# Reading a Minibinder Interface on a Paenibacillus LXG Protein

On a helix of the target, an LXG domain-containing protein from Paenibacillus, one glutamate pairs with two binder arginines at once, right beside a stretch of aromatic and aliphatic side chains. What does such a surface ask of a 65-residue minibinder?

Target sequence: MSSLIVIARNLNDSLTDYTTIHDGIFKKTLRKTVPIPFLFKAINFQELEQKLQTVHNDLSRYKTQVNDIRQSGSEDINKCNIFIEYVDKLIYAVQLLQGITRNLFLKSQGDNTYKLSEHTELVKRYETAVDAYYSLGDKMNSVFS

Starting binder: DDEEEEEEIRLQYVLQYALEARRNGVSPEEIDRYLERQFRDSPELLDYARRFLRLAERFAQPPQF

This is the structural model for those sequences.
């Protein structure tokens, strides 16, 4: 198994972590809007932030590894280019989700420093970024399956 | 500030209701009509609510390599 394919398989683990965090924010977070003390344990924004930072760091590492492979000429340059394009788009989506998660954490602590309009704009940018990397998924599957 | 807080609280309740209704099988079209009623005076909030629900349904299955 090539080193590039190993990195692509590691990317799947990071994608799983990322999508679990995304679903937690958009499917589960609003279920617990009533401030009941023991229910705050069910929404651990600090854990989500930590996991999301780990995803970001891992994606950055994969991009560096594939850039090194591309420069070395040891793998198909087209596969390297597709991987890097996908990961660049995914990193940007992750960065925006980090901002969204931070806003929700601050709100959960009673901090209202960001405005609703700033949050809605960030979510708009996030959806666009998600569409961008998601649109490359078939191309990634065709190359790395 | 009081108006923004009330708006945020209402937004949260509307989205929570919409998500629960979708889980219980209410059609996307019926939910969209509900959102239009709730946010008829705010195109920005209507756009956000629609986007939030699209994101909530986006990632049942991500690409796998």
């Amino acid at each position: 198994m090539s080193s590039l394919i190993v990195i692509a398989r590691n990317l799947n683990d990071s994608l799983t972590d990322y999508t679990t965090i995304h679903d937690g924010i958009f499917k589960k977070t609003l279920r617990k809007t009533v401030p009941i003390p023991f229910l705050f344990k069910a929404i651990n924004f600090q854990e989500l932030e930590q996991k999301l930072q780990t995803v970001h760091n891992d994606l950055s590492r994969y991009k560096t590894q594939v850039n090194d492979i591309r420069q070395s000429g040891s793998e198909d340059i087209n596969k390297c280019n597709i991987f890097i394009e996908y990961v660049d788009k995914l990193i940007y989506a992750v960065q925006l989700l980090q901002g969204i998660t931070r806003n929700l954490f601050l709100k959960s602590q009673g901090d209202n420093t960001y405005k609703l309009s700033e949050h809605t704009e960030l979510v708009k940018r996030y959806e666009t970024a998600v569409d961008a990397y998601y649109s490359l998924g078939d191309k990634m599957n065709s190359v790395f399956s | 500030d009081d108006e923004e807080e009330e708006e945020e609280i209402r937004l949260q309740y509307v989205l929570q209701y919409a998500l629960e209704a979708r889980r219980n099988g209410v059609s996307p079209e019926e939910i969209d009509r509900y959102l239009e009623r709730q946010f008829r005076d705010s195109p920005e909030l209507l756009d956000y609510a629609r986007r939030f629900l699209r994101l909530a349904e986006r990632f049942a299955q991500p690409p796998q390599f």

That glutamate is target E127. Every structure and binding outcome here is a computed prediction, and none comes from an experiment. Each step makes swaps in the parent, the best design so far, and they carry forward only if predicted binding improves.

## Step 1: L55→M and P63→F

Binder L55, in helix 3, rests against target H22, F26, Y126 and E127, while loop residue P63 touches target Y134. Is the variant predicted to bind more strongly than the parent, or more weakly?

Result: Far more weakly. M55 keeps leucine's partners and adds target V130, and F63 reaches target L15, Y86, G137 and N141. Binder F59 loses target Y134, and binder F65 loses Y86. The larger side chains may disturb their neighbours, but neither swap is isolated.

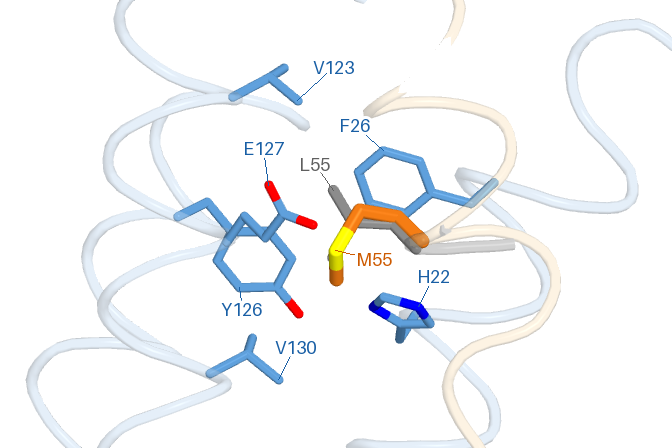
L55→M near target H22, F26, Y126 and E127, with the old side chain gray, the new one orange and target residues blue. Here and below, any dashes link polar atoms that lie close in one sampled model; only those that persist from model to model count as bonds in the text.

## Step 2: R23→Y and F59→Y

Binder R23, in helix 1, lies against target R31. Loop residue F59 nestles among target Y18, T19, H22, V130, Y133 and Y134. Do these swaps make the modelled binder less effective?

Result: Yes, less effective. Y23 still touches target R31, but Y59 leaves the pocket for target D23 and K27, hydrogen bonding to the lysine. The pocket may not accommodate a hydroxyl, though either swap could contribute.

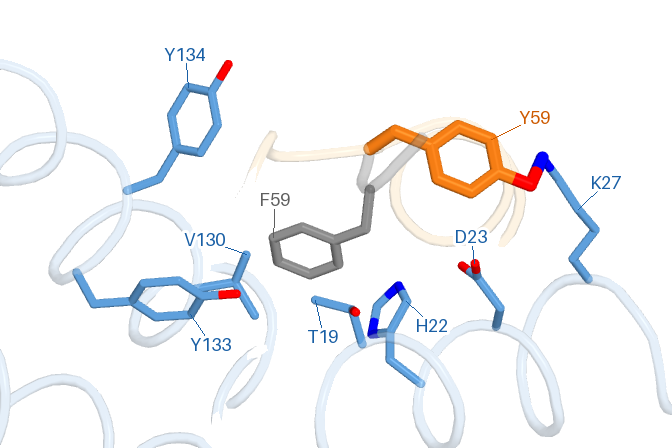
F59→Y with target H22, D23, K27 and Y134.

## Step 3: L15→V and L55→F

Binder L15, in helix 1, touches target L30, and binder L55 sits by target H22 and F26. What do a smaller and a larger replacement, respectively, do to predicted affinity?

Result: They lower it sharply. The binder cannot be placed reliably, so there are no new contacts to read. A ring at 55 may be too bulky, but the valine could also matter.

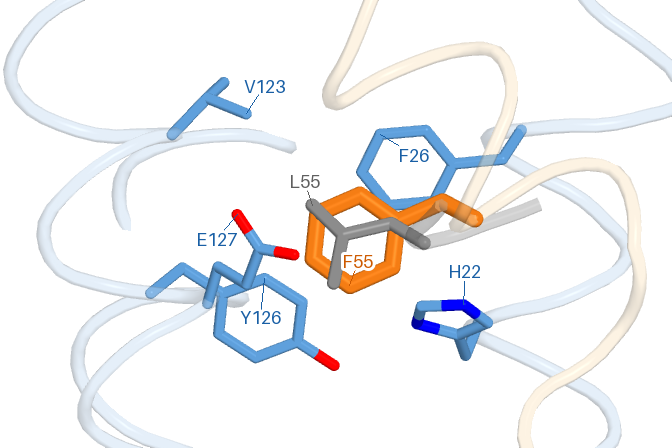
L55→F with target H22, F26 and Y126.

## Step 4: L55→S and F65→D

Binder L55 meets the target's aromatic patch, and the terminal F65 lies on target L11, N12, L15, Y86, M140 and N141. With both made polar, should we expect a stronger binder or a weaker one?

Result: A much weaker one is predicted, with no dependable bound arrangement. Serine probably cannot replace leucine's nonpolar packing, while the aspartate's share is unknown.

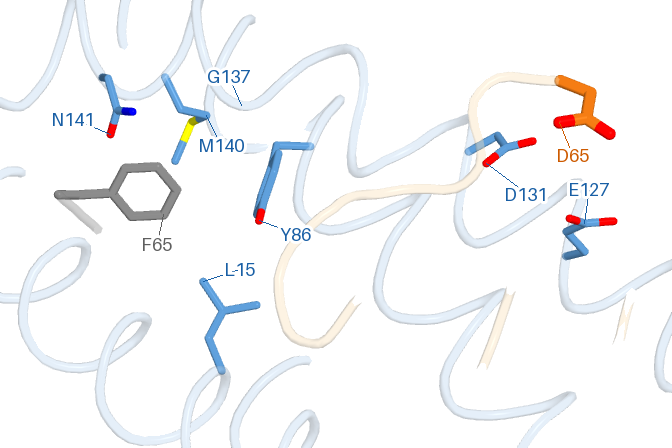
F65→D, laid onto the parent's pose, with target L15, Y86, M140 and N141.

## Step 5: E4→T and F65→Q

Binder E4, in helix 1, touches target L116 and hydrogen bonds to its backbone. Binder F65 covers the patch around target M140. Is the variant predicted to be less effective?

Result: No, about equally effective. T4 only grazes target L116, and Q65 finds no lasting partner. Both original residues appear dispensable, perhaps because chain ends are mobile.

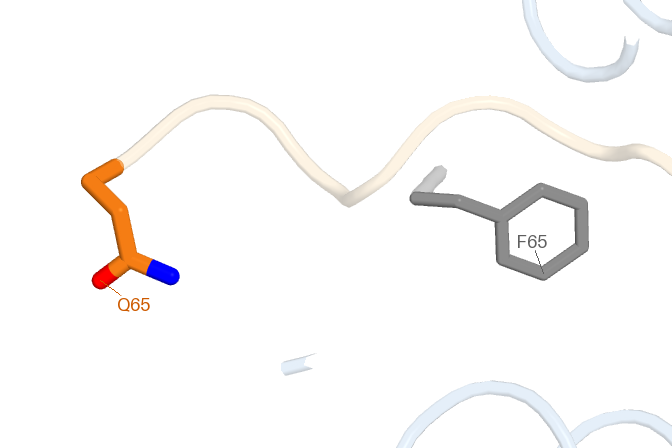
F65→Q, with the old binder laid onto the new pose and no target residue close enough to draw.

## Step 6: R51→N

Binder R51, in helix 3, lies along target V123 and the like-charged K124, and forms a salt bridge with E127. What does asparagine do to computed affinity?

Result: It lowers it. N51 scarcely reaches those residues. Lost reach and charge probably outweigh a new salt bridge between binder D47 and target K124.

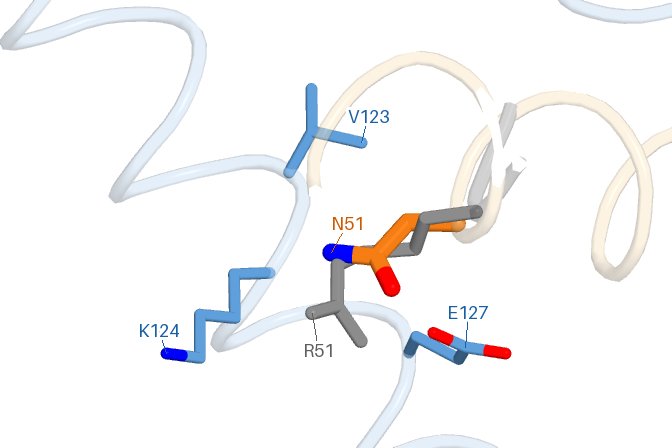
R51→N with target V123, K124 and E127.

## Step 7: E4→K and R23→H

Binder E4 bonds to the backbone of target L116, and binder R23 sits near another positive charge, target R31. Is the modelled variant stronger or weaker?

Result: Neither, as predicted binding is about equivalent. K4 and H23 make no persistent target contact, suggesting that the original contacts add little.

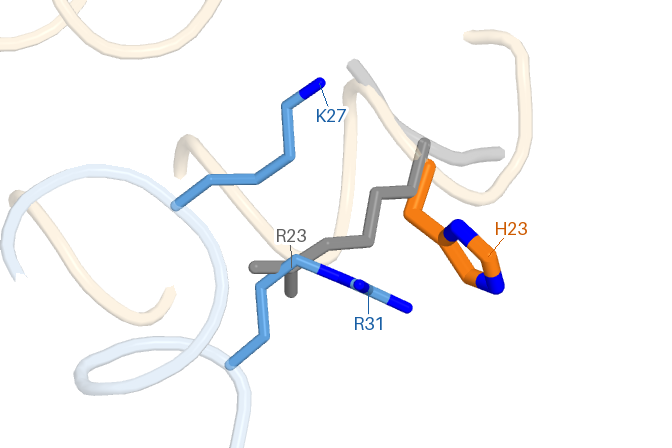
R23→H with target K27 and R31.

## Step 8: R23→E

This swap reverses the charge of binder R23, which leans on target R31. Does it leave the binder less effective in the prediction?

Result: No, about as effective. Opposite charges could attract, yet E23 settles on no target residue. Any relief from repulsion seems too small to matter.

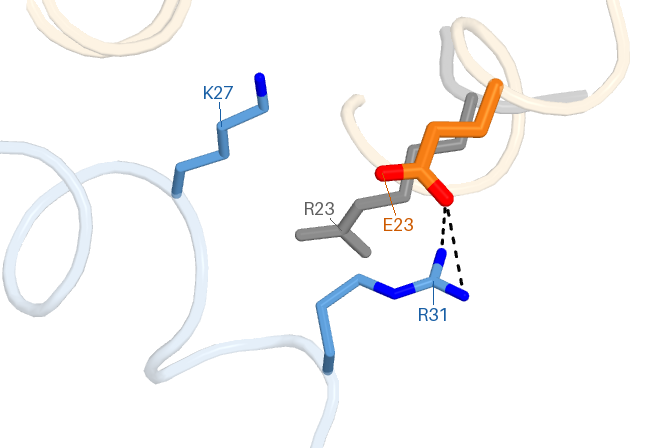
R23→E with target K27 and R31.

## Step 9: R51→Y

Binder R51 spans target V123, K124 and E127. What does a large, neutral ring do to predicted affinity?

Result: It lowers it. Y51 touches target K124 and E127, but the salt bridge is gone, and both it and binder Y48 lose target V123. Bulk apparently cannot stand in for a long, positive side chain.

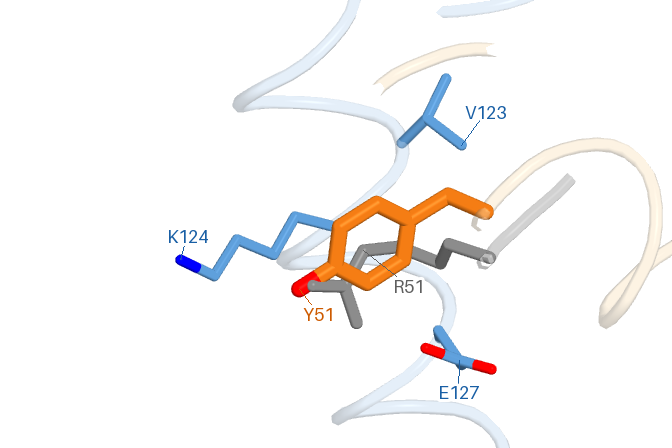
R51→Y with target V123, K124 and E127.

## Step 10: Q16→M and R58→Y

Binder Q16, in helix 1, touches target L30. Loop residue R58 rests on target Y134 and forms a salt bridge with D131. Is a stronger or a weaker binder predicted?

Result: A weaker one. M16 adds target T29, while Y58 meets target V130 and Y134 and hydrogen bonds to D131. Binder F59 loses target V130. That loss or the missing charge pair may be responsible, though the swaps are not separated.

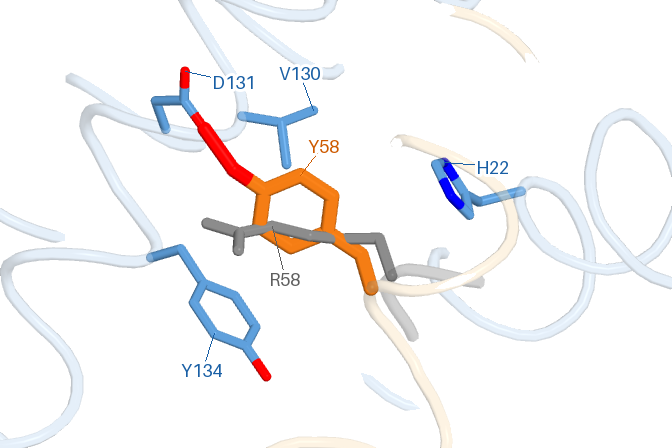
R58→Y with target V130, D131 and Y134.

## Step 11: L55→G

Glycine removes the binder side chain lying among target H22, F26, Y126 and E127. Is the binder expected to be less effective?

Result: Yes, far less, and no trustworthy complex emerges. This lone swap shows that the prediction depends on L55, probably because leucine fills a nonpolar hollow and supports a helix better than glycine does.

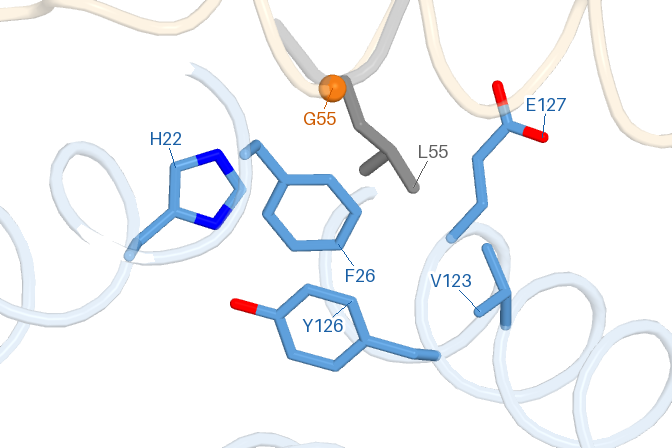
L55→G with target H22, F26, Y126 and E127.

## Step 12: P63→R

Binder P63, in the terminal loop, touches target Y134. What does arginine do to modelled affinity?

Result: It raises it, and this variant becomes the parent. R63 keeps target Y134, adds G137 and forms a salt bridge with D138. Reaching an acid that proline cannot pair with is the likely benefit.

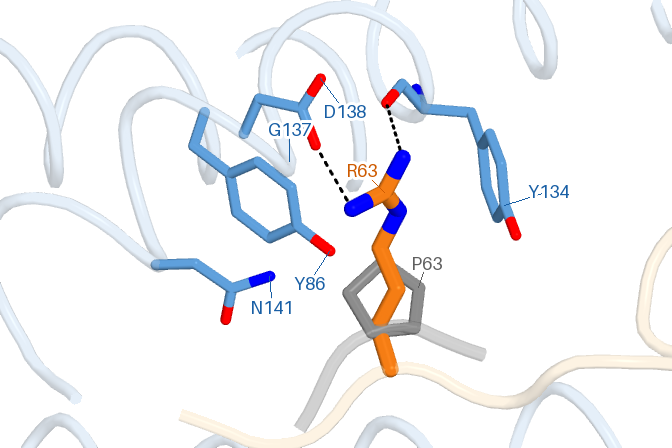
P63→R with target Y134, G137 and D138.

## Step 13: F65→V

In the new parent, binder F65 touches target L11, L15, Y86, G137, M140 and N141. Does valine give a stronger or a weaker predicted binder?

Result: Neither, it is about level. V65 touches target L11, N12 and M140 and keeps a backbone hydrogen bond to N12. The ring seems unnecessary.

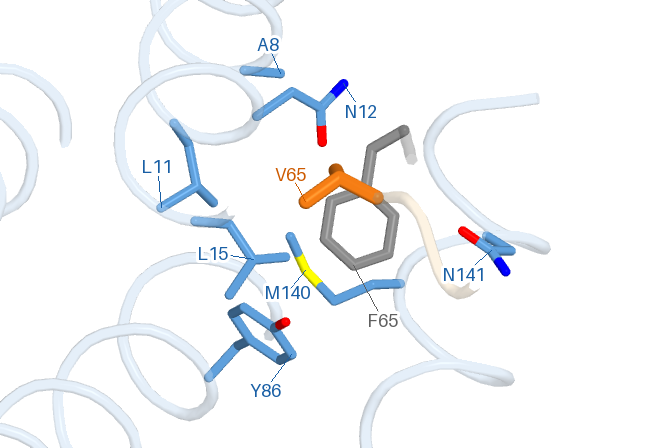
F65→V with target L11, N12 and M140.

## Step 14: R51→Y and F59→H

Binder R51 pairs with target E127, and binder F59 fills the pocket between target Y18 and Y133. Do the swaps make computed binding less effective?

Result: Yes, much less. The binder shifts, Y51 lacks the salt bridge, and H59 merely brushes target Y134. R51→Y is already unfavorable alone, and a smaller, more polar ring at 59 probably adds to the cost.

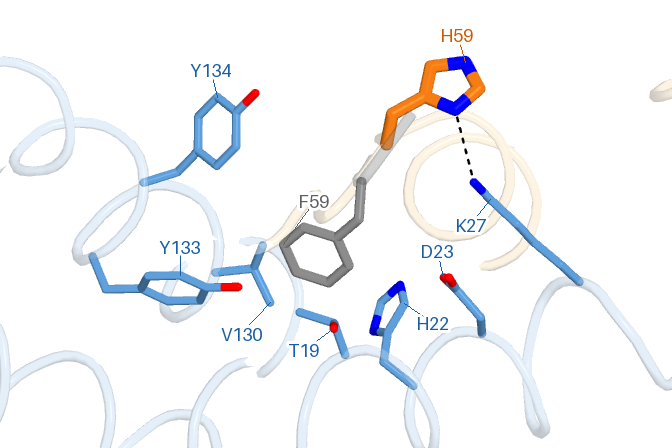
F59→H with target T19, H22, Y133 and Y134.

## Step 15: E4→N

Binder E4 touches target K115 and L116, hydrogen bonding to the latter's backbone. What does asparagine do to predicted affinity?

Result: Nothing meaningful. N4 has no stable partner, while binder L11 picks up target L116. Once again, the hydrogen bond looks optional.

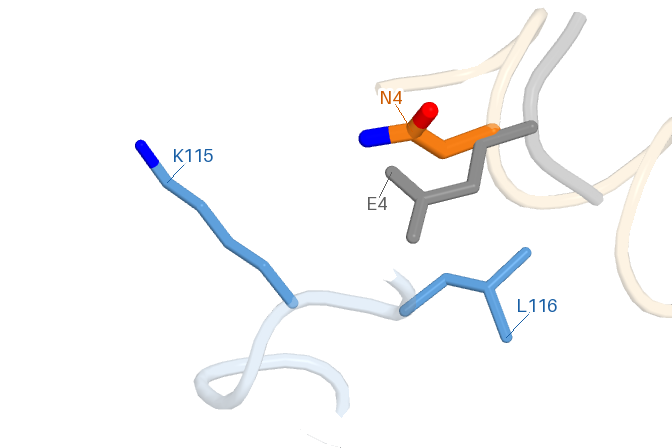
E4→N with target K115 and L116.

## Step 16: E8→N and R51→W

Binder E8, in helix 1, forms a salt bridge with target K107 and touches L116. Binder R51 pairs with target E127. Is the modelled variant stronger or weaker?

Result: Far weaker. N8 hardly reaches target K107, and W51 lies on target K124 and E127 without a charge pair. The loss fits the other swaps at 51, although N8 may contribute.

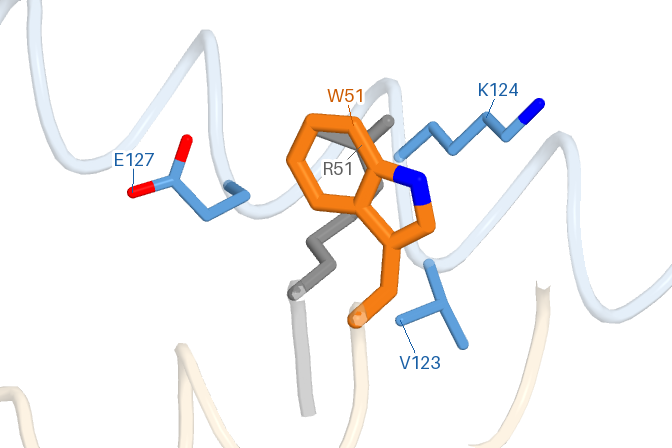
R51→W with target V123, K124 and E127.

## Step 17: Y48→L

Binder Y48, in helix 3, covers target H119, T120 and V123. Is leucine predicted to make the binder less effective?

Result: Yes, far less effective. L48 keeps target T120 and V123 but loses H119, and binder E4 no longer nestles against target L116. The tyrosine's reach to the histidine probably matters.

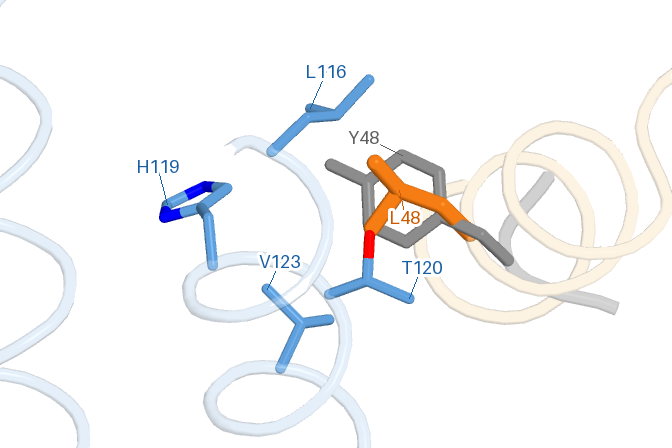
Y48→L with target H119, T120 and V123.

## Step 18: E8→D and F59→L

Binder E8 pairs with target K107, and binder F59 occupies the target's tyrosine-lined pocket. What does shortening both do to computed affinity?

Result: It lowers it. D8 touches target K107 without a salt bridge, and L59 makes only a backbone hydrogen bond to target Y134. The vacated pocket is a plausible cause, though not an isolated one.

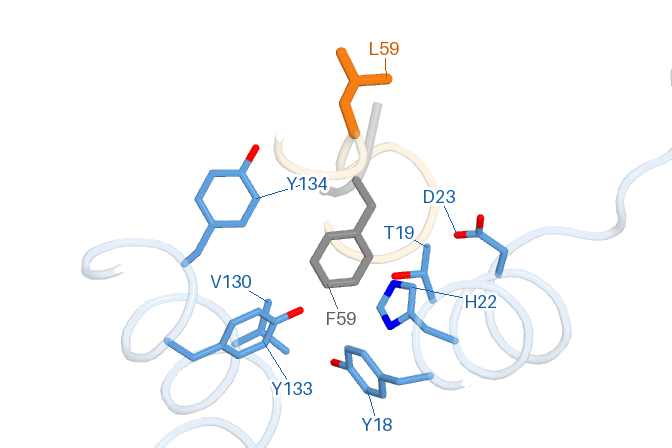
F59→L with target Y18, H22, Y133 and Y134.

## Step 19: E8→W and Q12→N

Binder E8 contacts target K107 and L116, while binder Q12, a turn further along helix 1, touches target R31 in this parent. Is the predicted binder stronger or weaker?

Result: Stronger, and both swaps are kept. W8 gives up the salt bridge and lies among target F40, L104, K107, Y114, L116 and H119. Binder N12 meets target L39. Burying the broad indole ring is a likely gain, but the credit belongs to the pair.

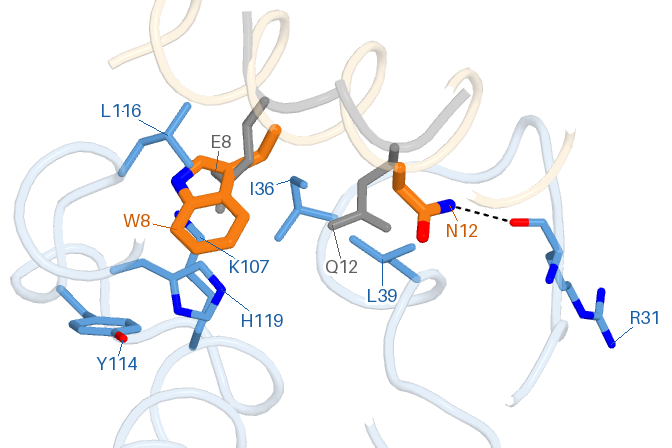
E8→W and Q12→N with target L39, K107, Y114, L116 and H119.

## What this target wants

The best design overall carries E8→W, Q12→N and P63→R. It is predicted to bind far better than the start, with a confidently modelled interface.

Final binder: DDEEEEEWIRLNYVLQYALEARRNGVSPEEIDRYLERQFRDSPELLDYARRFLRLAERFAQPRQF

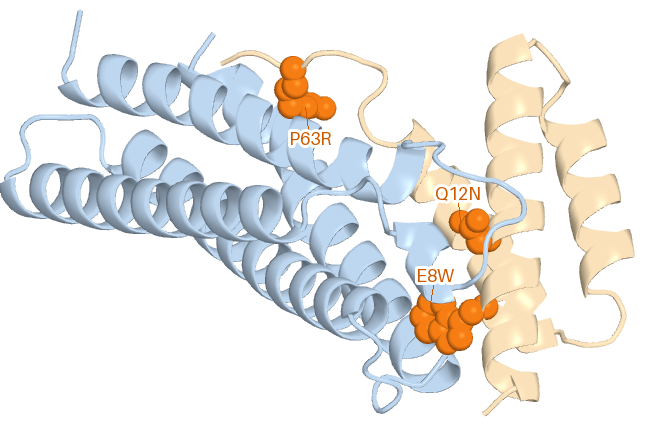
The final complex, with the target pale blue, the binder pale orange and side chains that differ from the start as orange spheres.

The predictions favor a core of binder Y48 reaching target H119, binder L55 against target H22 and F26, and binder F59 in the tyrosine-lined pocket. Single swaps support the first two, while the case for F59 rests on paired swaps.

They also favor binder arginines facing target acids: R51 with E127 and, less certainly, R58 with D131. Arginine at 63 helps when introduced, although its bridge to target D138 is not among the final design's contacts. On helix 1, tryptophan at 8 together with asparagine at 12 suits the region around target L39, F40 and L116.

Binder positions 4, 23 and 65 tolerate several swaps without predicted gain. The changes to avoid, on these predictions, are neutral residues at 51, leucine at 48, and replacements for L55 or F59, where even chemically similar side chains appear only in weaker variants.